Antibody Fv variants against a HicA family toxin

The target was a bacterial type II toxin-antitoxin system HicA family toxin.

Target sequence: MPRLAPIHYTEFEAFLEKIGCEYVRTEGDHNIWRKPGLKRPIVVRKKKDLPVFEIKSNLRTLGMTTDEYLKKLGK

Starting Fv, numbered sequentially along each chain: VH: EVQLVESGGGLVKPGGSLKLSCAASGFTFSDSVMSWVRQSPEKRLEWVAEVLALDSEKYYPDTLTGRFTISRDNAKNTLYLEMTSLRSEDTAMYYCASLRIKSNYWGQGTLVTVSA VL: DIVMTQSPSSLAVSVGEKVTMSCRSSQSLLDDDGKDNFLAWFQQKPGQSPKMLIYWASTRYSGVPDRFTGSGSGTDFTLTISSVQAEDLAVYYCKQHFGPYTFGGGTKLEIK

Predicted structure:
Amino acid sequence: MPRLAPIHYTEFEAFLEKIGCEYVRTEGDHNIWRKPGLKRPIVVRKKKDLPVFEIKSNLRTLGMTTDEYLKKLGK
Amino acid sequence: EVQLVESGGGLVKPGGSLKLSCAASGFTFSDSVMSWVRQSPEKRLEWVAEVLALDSEKYYPDTLTGRFTISRDNAKNTLYLEMTSLRSEDTAMYYCASLRIKSNYWGQGTLVTVSA
Amino acid sequence: DIVMTQSPSSLAVSVGEKVTMSCRSSQSLLDDDGKDNFLAWFQQKPGQSPKMLIYWASTRYSGVPDRFTGSGSGTDFTLTISSVQAEDLAVYYCKQHFGPYTFGGGTKLEIK
Repeated sequence: MPRLAPIHYTEFEAFLEKIGCEYVRTEGDHNIWRKPGLKRPIVVRKKKDLPVFEIKSNLRTLGMTTDEYLKKLGK
Repeated sequence: EVQLVESGGGLVKPGGSLKLSCAASGFTFSDSVMSWVRQSPEKRLEWVAEVLALDSEKYYPDTLTGRFTISRDNAKNTLYLEMTSLRSEDTAMYYCASLRIKSNYWGQGTLVTVSA
Repeated sequence: DIVMTQSPSSLAVSVGEKVTMSCRSSQSLLDDDGKDNFLAWFQQKPGQSPKMLIYWASTRYSGVPDRFTGSGSGTDFTLTISSVQAEDLAVYYCKQHFGPYTFGGGTKLEIK
């Protein structure tokens, strides 16, 4: 079973666009994204590699399992 | 240059069916969330369908009775709207659109007229 | 569905005048953290498809002139044109994207 790995923030943001999230604004070193029905925004730091714990936090906000995410990425 | 070109509109009798097409170019269609929006003769705008890019999940307003089906063919850069059991209130200009902030594009529309 | 109500339905002004128009939603469009409103404004000139003008209630879309200002929060929103130009003749629509998308009925702006 494949596992989460760090991902470049622009690749993660491309994923967010594909699942219907919308960019809102940049605040300092991170970008804010929203989707209707989320309890809080998705926060993406502008880093070359987003660490796994930040990806997991965003997946919890999206209500998405690791397996769903990896399948949607085409792993 | 982004282009969205709708086709397949025309005159149809009540109860009939019609399938609209939208040819897309100038952007990465397979990465874009796509929608159909219609405009009545009274100029009211109504969103009628959306399809996500990744899993082709489809969304419709609750007010539609399941008579419309959105679909996409990413290999052909084409969006579709299949309409069945058409009624006079479905008479409208149908726009192919991407409604996201990063990719906000609208086609010129294709006219659907439902009349006896 | 979230109902969007626009007023006035039409108005006519001279070039250079200030115009305001209203959009009201049947429920709050403000997100849970109180920061962003799921509200956009569109402009539709005669014979054209709609074009995005304002998003997230107050942010101008790329290429939109400074004379267009979106404001408001929650259920009450305003589009202001500070000095109307001849090319601003259009119907203006608000749209919410908090839930399944719905548009207001439009405000028709005519130039005298």

All structures and binding effects were computed, and none was tested by experiment.

The first variant put glycine in place of heavy-chain Leu52, serine in place of heavy-chain Ile101, leucine in place of light-chain Asp33 and tryptophan in place of light-chain Phe38. The old residues had, respectively, rested on target Ile19, grazed Tyr23, salt-bridged Arg34 and lain against Arg34 and Pro36. The changes appeared to impair predicted binding relative to the starting design. No reliable binding arrangement emerged, so the cause stayed unclear.

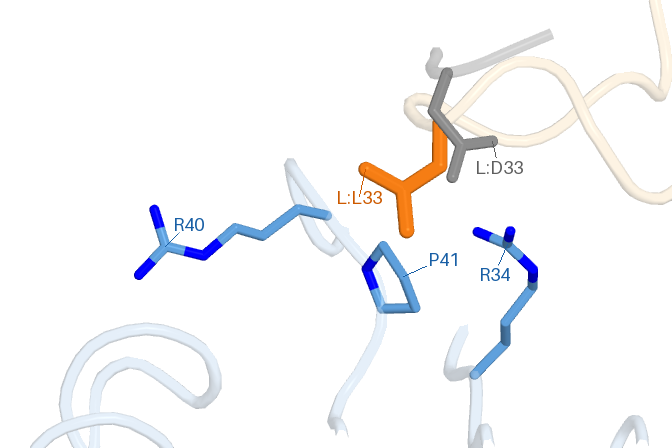
Leucine (orange) in place of light-chain Asp33 (gray), overlaid on the earlier pose, with target Arg34, Arg40 and Pro41 (blue). Throughout, dashed lines are the polar contacts of just the one model drawn; the discussion ignores those that don't recur across predictions.

Next came glutamate in place of Asp31 in both chains, glycine in place of heavy-chain Asp55 and tyrosine in place of light-chain Trp56. Heavy-chain Asp31 and Asp55 had salt-bridged target Lys18 and Lys72, and light-chain Asp31 target Arg34. The tryptophan had touched target Val24 and Arg34 and hydrogen-bonded to the Tyr23 backbone. Judged against the starting design, still the current lead, the modeled hold was looser. The variant's placement was too uncertain to show why.

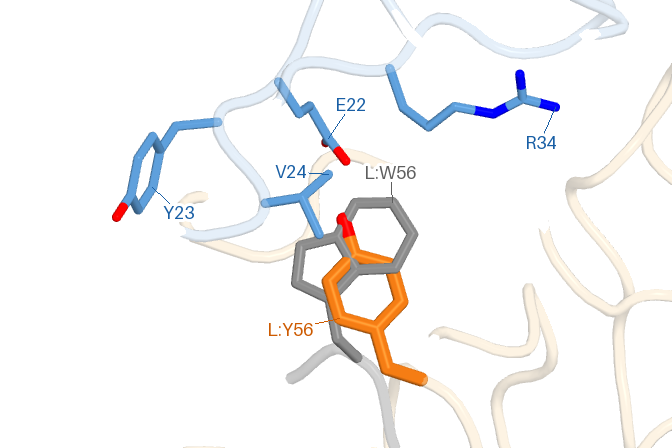
Tyrosine in place of light-chain Trp56, with target Glu22, Tyr23, Val24 and Arg34.

Threonine went in place of light-chain Asp36, which had salt-bridged target Arg25 and Arg34, and glycine in place of light-chain His97, which had hydrogen-bonded to target Glu22. Carrying both, the binder was predicted to bind less well than the current lead. Lost polar contacts were a plausible cause, though the complex could not be modeled dependably.

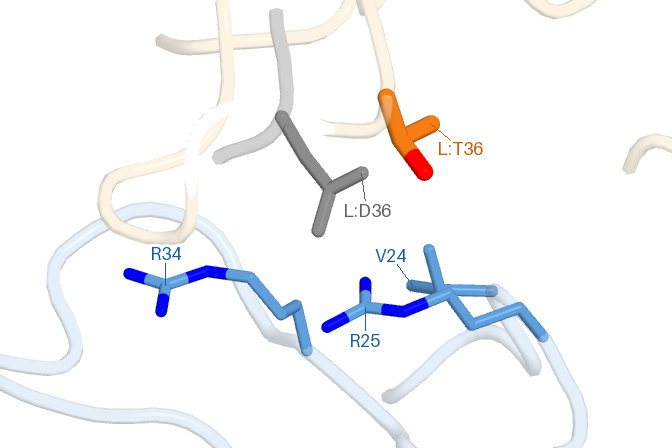
Threonine in place of light-chain Asp36, with target Val24, Arg25 and Arg34.

Another variant had glutamine in place of heavy-chain Asp31, tyrosine in place of heavy-chain Asp55 and arginine in place of light-chain Phe38. The aspartates had paired with target Lys18 and Lys72, and the ring had met target Arg34 and Pro36. Affinity was estimated to be lower than the current lead's. The new contacts were unresolved, but an arginine near target Arg34 might have been repelled.

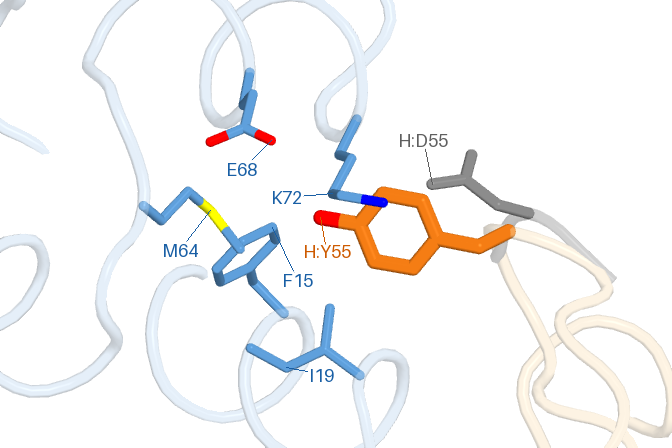
Tyrosine in place of heavy-chain Asp55, overlaid on the earlier pose, with target Phe15, Ile19 and Lys72.

The third heavy-chain binding loop received arginine in place of Leu99, lysine in place of Ile101, arginine in place of Lys102 and lysine in place of Asn104. Ile101 had grazed target Tyr23 and Lys102 had rested on it, while the others had no lasting contact. The changes appeared to improve predicted binding greatly, and this variant became the current lead.

Heavy-chain Arg99 lay against target Glu22. Heavy-chain Lys101 salt-bridged target Glu13, made a backbone hydrogen bond to Glu17 and touched Tyr23 and Trp33. Heavy-chain Arg102 hydrogen-bonded to target Tyr23 and Thr26, while Lys104 in the same loop found no steady partner. Long, positive side chains probably suited this acidic and aromatic patch, outweighing a lost salt bridge between heavy-chain Asp31 and target Lys18. No single change could be credited.

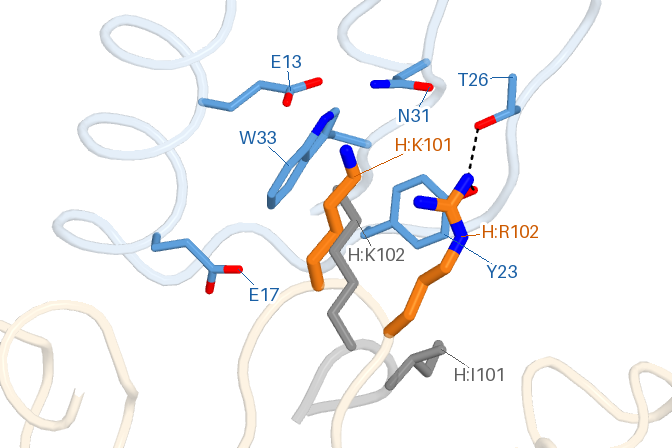
Lysine and arginine in place of heavy-chain Ile101 and Lys102, the old binder overlaid on the new pose, with target Glu13, Glu17, Tyr23, Thr26 and Trp33.

Proline was tried in place of heavy-chain Ala53, which had touched target Lys18. Judged against the current lead, the modeled hold was firmer, and the change was kept. Proline met both target Glu17 and Lys18, and neighboring heavy-chain Leu54 reached target Lys75. The ring may have added contact surface while steadying the loop.

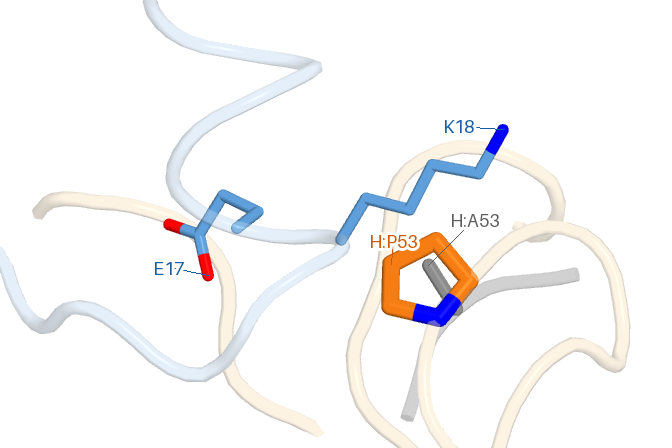
Proline in place of heavy-chain Ala53, with target Glu17 and Lys18.

Tyrosine went in place of light-chain Phe98, which had only brushed target Pro36. Carrying it, the binder was about level with the current lead in predicted binding, and the change was set aside. Tyrosine made the same marginal contact, so its hydroxyl apparently added little.

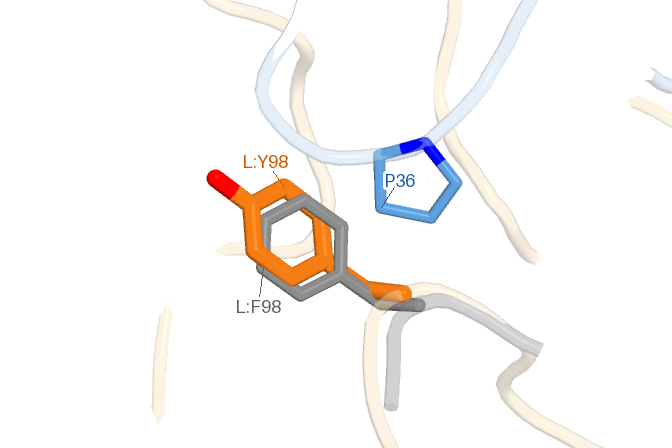
Tyrosine in place of light-chain Phe98, with target Pro36.

The next variant combined glycine in place of heavy-chain Arg102, arginine in place of light-chain Asp31 and valine in place of light-chain Tyr55. The old residues had, respectively, hydrogen-bonded to target Tyr23 and Thr26, salt-bridged Arg34, and skimmed Tyr23 and Val24. Estimated affinity fell below the current lead's. Glycine only grazed target Tyr23, arginine only brushed target Arg34, Leu38 and Lys39, and valine kept no steady contact. The lost hydrogen bonds and reversed charge were both likely contributors.

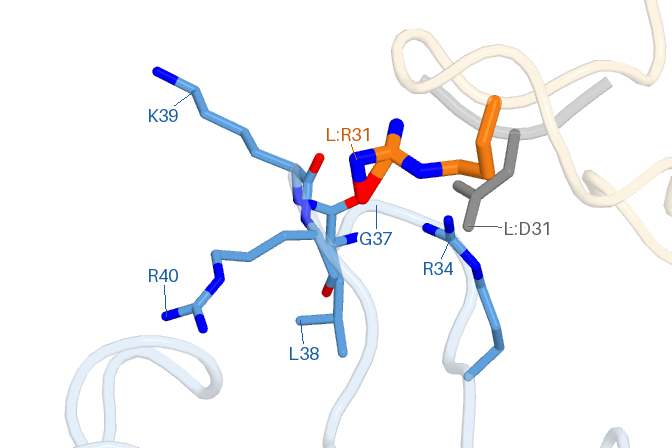
Arginine in place of light-chain Asp31, with target Arg34, Leu38 and Lys39.

The light chain then received leucine in place of Asp32, phenylalanine in place of His97 and tyrosine in place of Phe98. The aspartate had skimmed target Gly37, Leu38 and Lys39, the histidine had hydrogen-bonded to target Glu22, and the old phenylalanine had brushed target Pro36. The changes appeared to improve modeled binding, and all joined the current lead.

Leucine settled against target Gly37 and tyrosine against Pro36. Phenylalanine touched target Glu22 without the hydrogen bond, and heavy-chain Arg99 gained a salt bridge to that glutamate. Closer packing and the new charge pair may have accounted for the gain. Since the tyrosine alone had been neutral, any benefit from it seemed to need the accompanying changes.

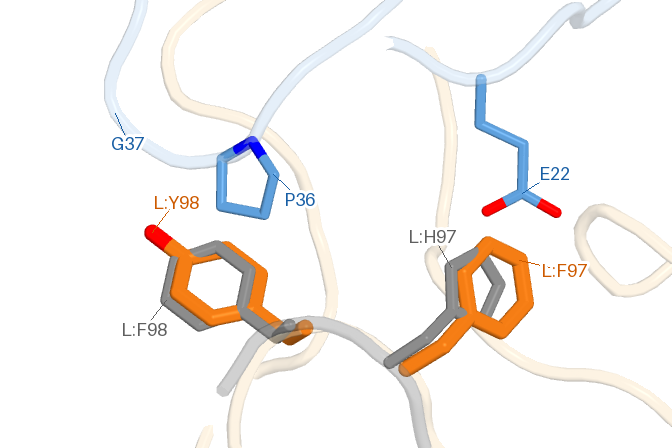
Phenylalanine and tyrosine in place of light-chain His97 and Phe98, with target Glu22, Pro36 and Gly37.

Another light-chain variant had threonine in place of Asp36, histidine in place of Tyr55 and leucine in place of Pro100. The aspartate had salt-bridged target Arg25 and Arg34, the tyrosine had skimmed target Tyr23 and Val24, and the proline had no lasting contact. Against the current lead, the predicted hold was far looser. Threonine hydrogen-bonded to target Arg34 and histidine to target Glu22, while leucine stayed unengaged. These bonds probably could not make up for the salt bridges, though the changes were not separated here.

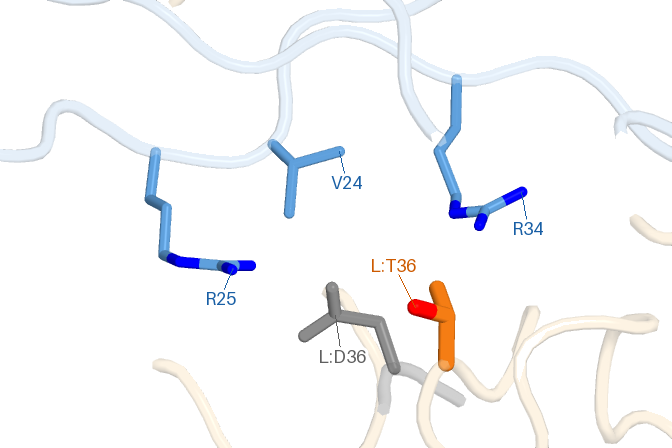
Threonine in place of light-chain Asp36, with target Val24, Arg25 and Arg34.

Histidine went in place of heavy-chain Arg99, the salt-bridge partner of target Glu22, and methionine in place of heavy-chain Arg102, which had hydrogen-bonded to target Tyr23 and Thr26. Carrying both, the binder was predicted to bind far less well than the current lead. Histidine scarcely reached target Glu22, and methionine lay on Tyr23 without either hydrogen bond. Packing alone seemed a poor substitute for arginine's polar contacts at one or both positions.

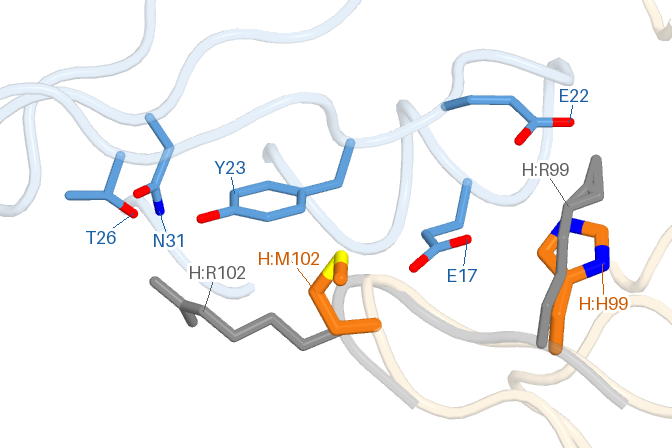
Histidine and methionine in place of heavy-chain Arg99 and Arg102, with target Glu22, Tyr23 and Thr26.

Aspartate in place of heavy-chain Thr28, which had no steady contact, was paired with threonine in place of light-chain Asp36, the partner of target Arg25 and Arg34. Affinity was estimated to be far below the current lead's. The new aspartate remained unengaged, while threonine touched target Val24 and hydrogen-bonded to Arg25. Every variant with this threonine had lost ground, suggesting that the target arginines favored a negative charge, although the change was never tested alone.

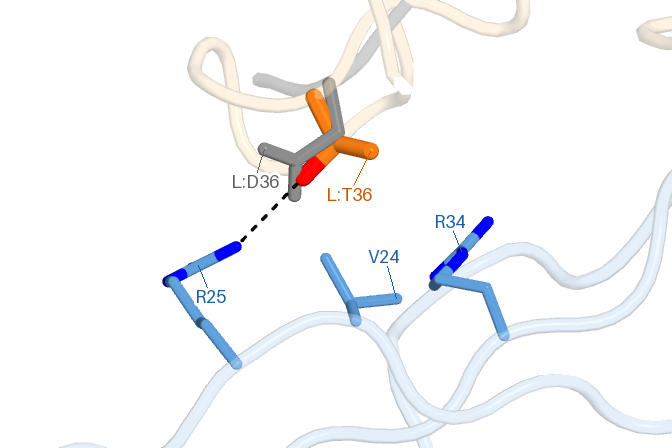
Threonine in place of light-chain Asp36, with target Val24, Arg25 and Arg34.

Leucine was tried alone in place of light-chain Pro100, which had no lasting target contact. It appeared to impair predicted binding and was dropped. Leucine made no steady contact either, and heavy-chain Asp55 gained a salt bridge to target Lys72, so the contacts did not explain the loss. Proline may have supported the loop's shape.

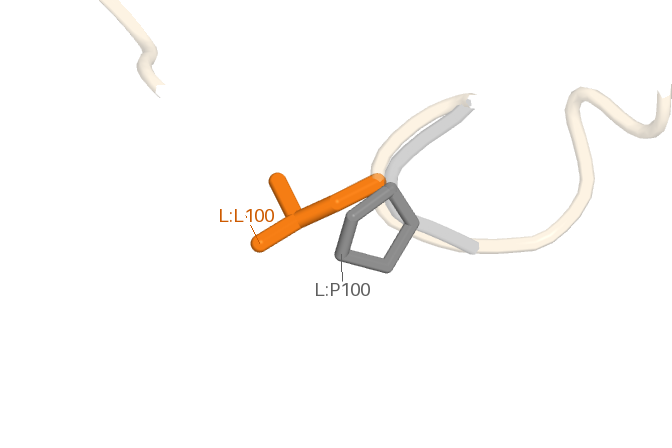
Leucine in place of light-chain Pro100, with no target residue near enough to draw.

Isoleucine went in place of light-chain Lys35, which had grazed target Arg34, and histidine in place of light-chain Tyr55, a framework residue that had skimmed target Tyr23 and Val24. Judged against the current lead, the modeled hold was firmer, and both were kept. Isoleucine brushed target Arg25 and Arg34, while histidine lay against target Glu22 and hydrogen-bonded to it. That bond, or removing a positive charge near the arginines, may have helped. In the earlier variant with this histidine, the changes at light-chain Asp36 and Pro100 could have masked any benefit.

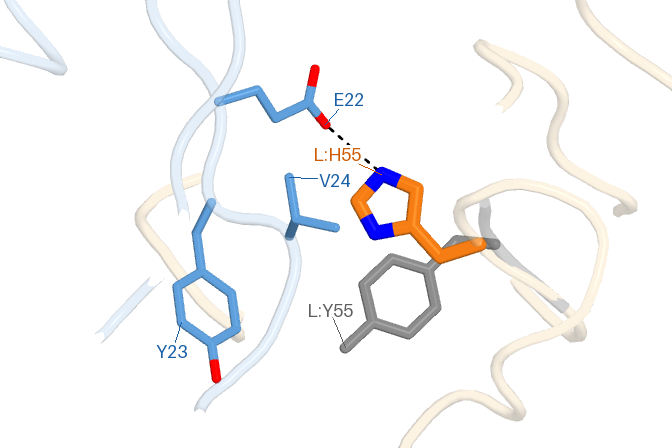
Histidine in place of light-chain Tyr55, with target Glu22, Tyr23 and Val24.

Leucine went in place of light-chain Phe38, which had lain across target Arg34, Lys35 and Pro36. Carrying it, the binder was greatly impaired in predicted binding relative to the current lead. No trustworthy complex emerged, but the smaller, branched side chain probably could not reproduce the flat ring's fit.

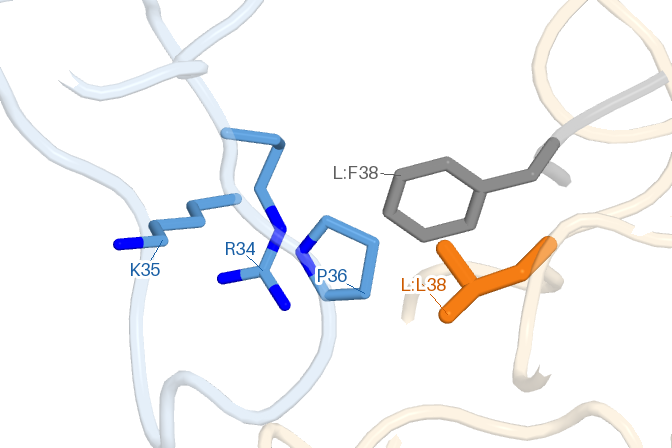
Leucine in place of light-chain Phe38, with target Arg34, Lys35 and Pro36.

The best design carried heavy-chain Pro53, Arg99, Lys101, Arg102 and Lys104 with light-chain Leu32, Ile35, His55, Phe97 and Tyr98. Its interface was modeled with confidence, and its predicted binding was far better than the starting design's.

Final sequence: VH: EVQLVESGGGLVKPGGSLKLSCAASGFTFSDSVMSWVRQSPEKRLEWVAEVLPLDSEKYYPDTLTGRFTISRDNAKNTLYLEMTSLRSEDTAMYYCASRRKRSKYWGQGTLVTVSA VL: DIVMTQSPSSLAVSVGEKVTMSCRSSQSLLDLDGIDNFLAWFQQKPGQSPKMLIHWASTRYSGVPDRFTGSGSGTDFTLTISSVQAEDLAVYYCKQFYGPYTFGGGTKLEIK

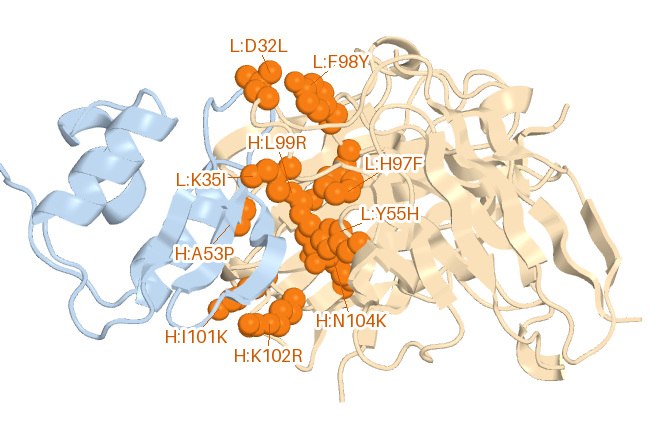
The final complex, with the target pale blue, the binder pale orange and side chains differing from the start as orange spheres.

The predictions favored matching charge to two patches. Long, positive side chains at heavy-chain positions 99, 101 and 102 suited target Glu13, Glu22 and the surface around Tyr23, while light-chain Asp31, Asp33 and Asp36 paired with target Arg34, the last also with Arg25. For packing, they favored light-chain Phe38 along target Arg34 to Pro36, light-chain Trp56 over target Glu22 to Val24, and heavy-chain Pro53 against target Glu17 and Lys18. Light-chain His55 and Phe97 beside target Glu22, and nonpolar residues at light-chain positions 32 and 35, were supported only in combinations. The predictions argued against replacing light-chain Phe38 or Pro100 and, on evidence from grouped changes, against removing heavy-chain Arg99 or Arg102 or the negative charges facing the target's arginines.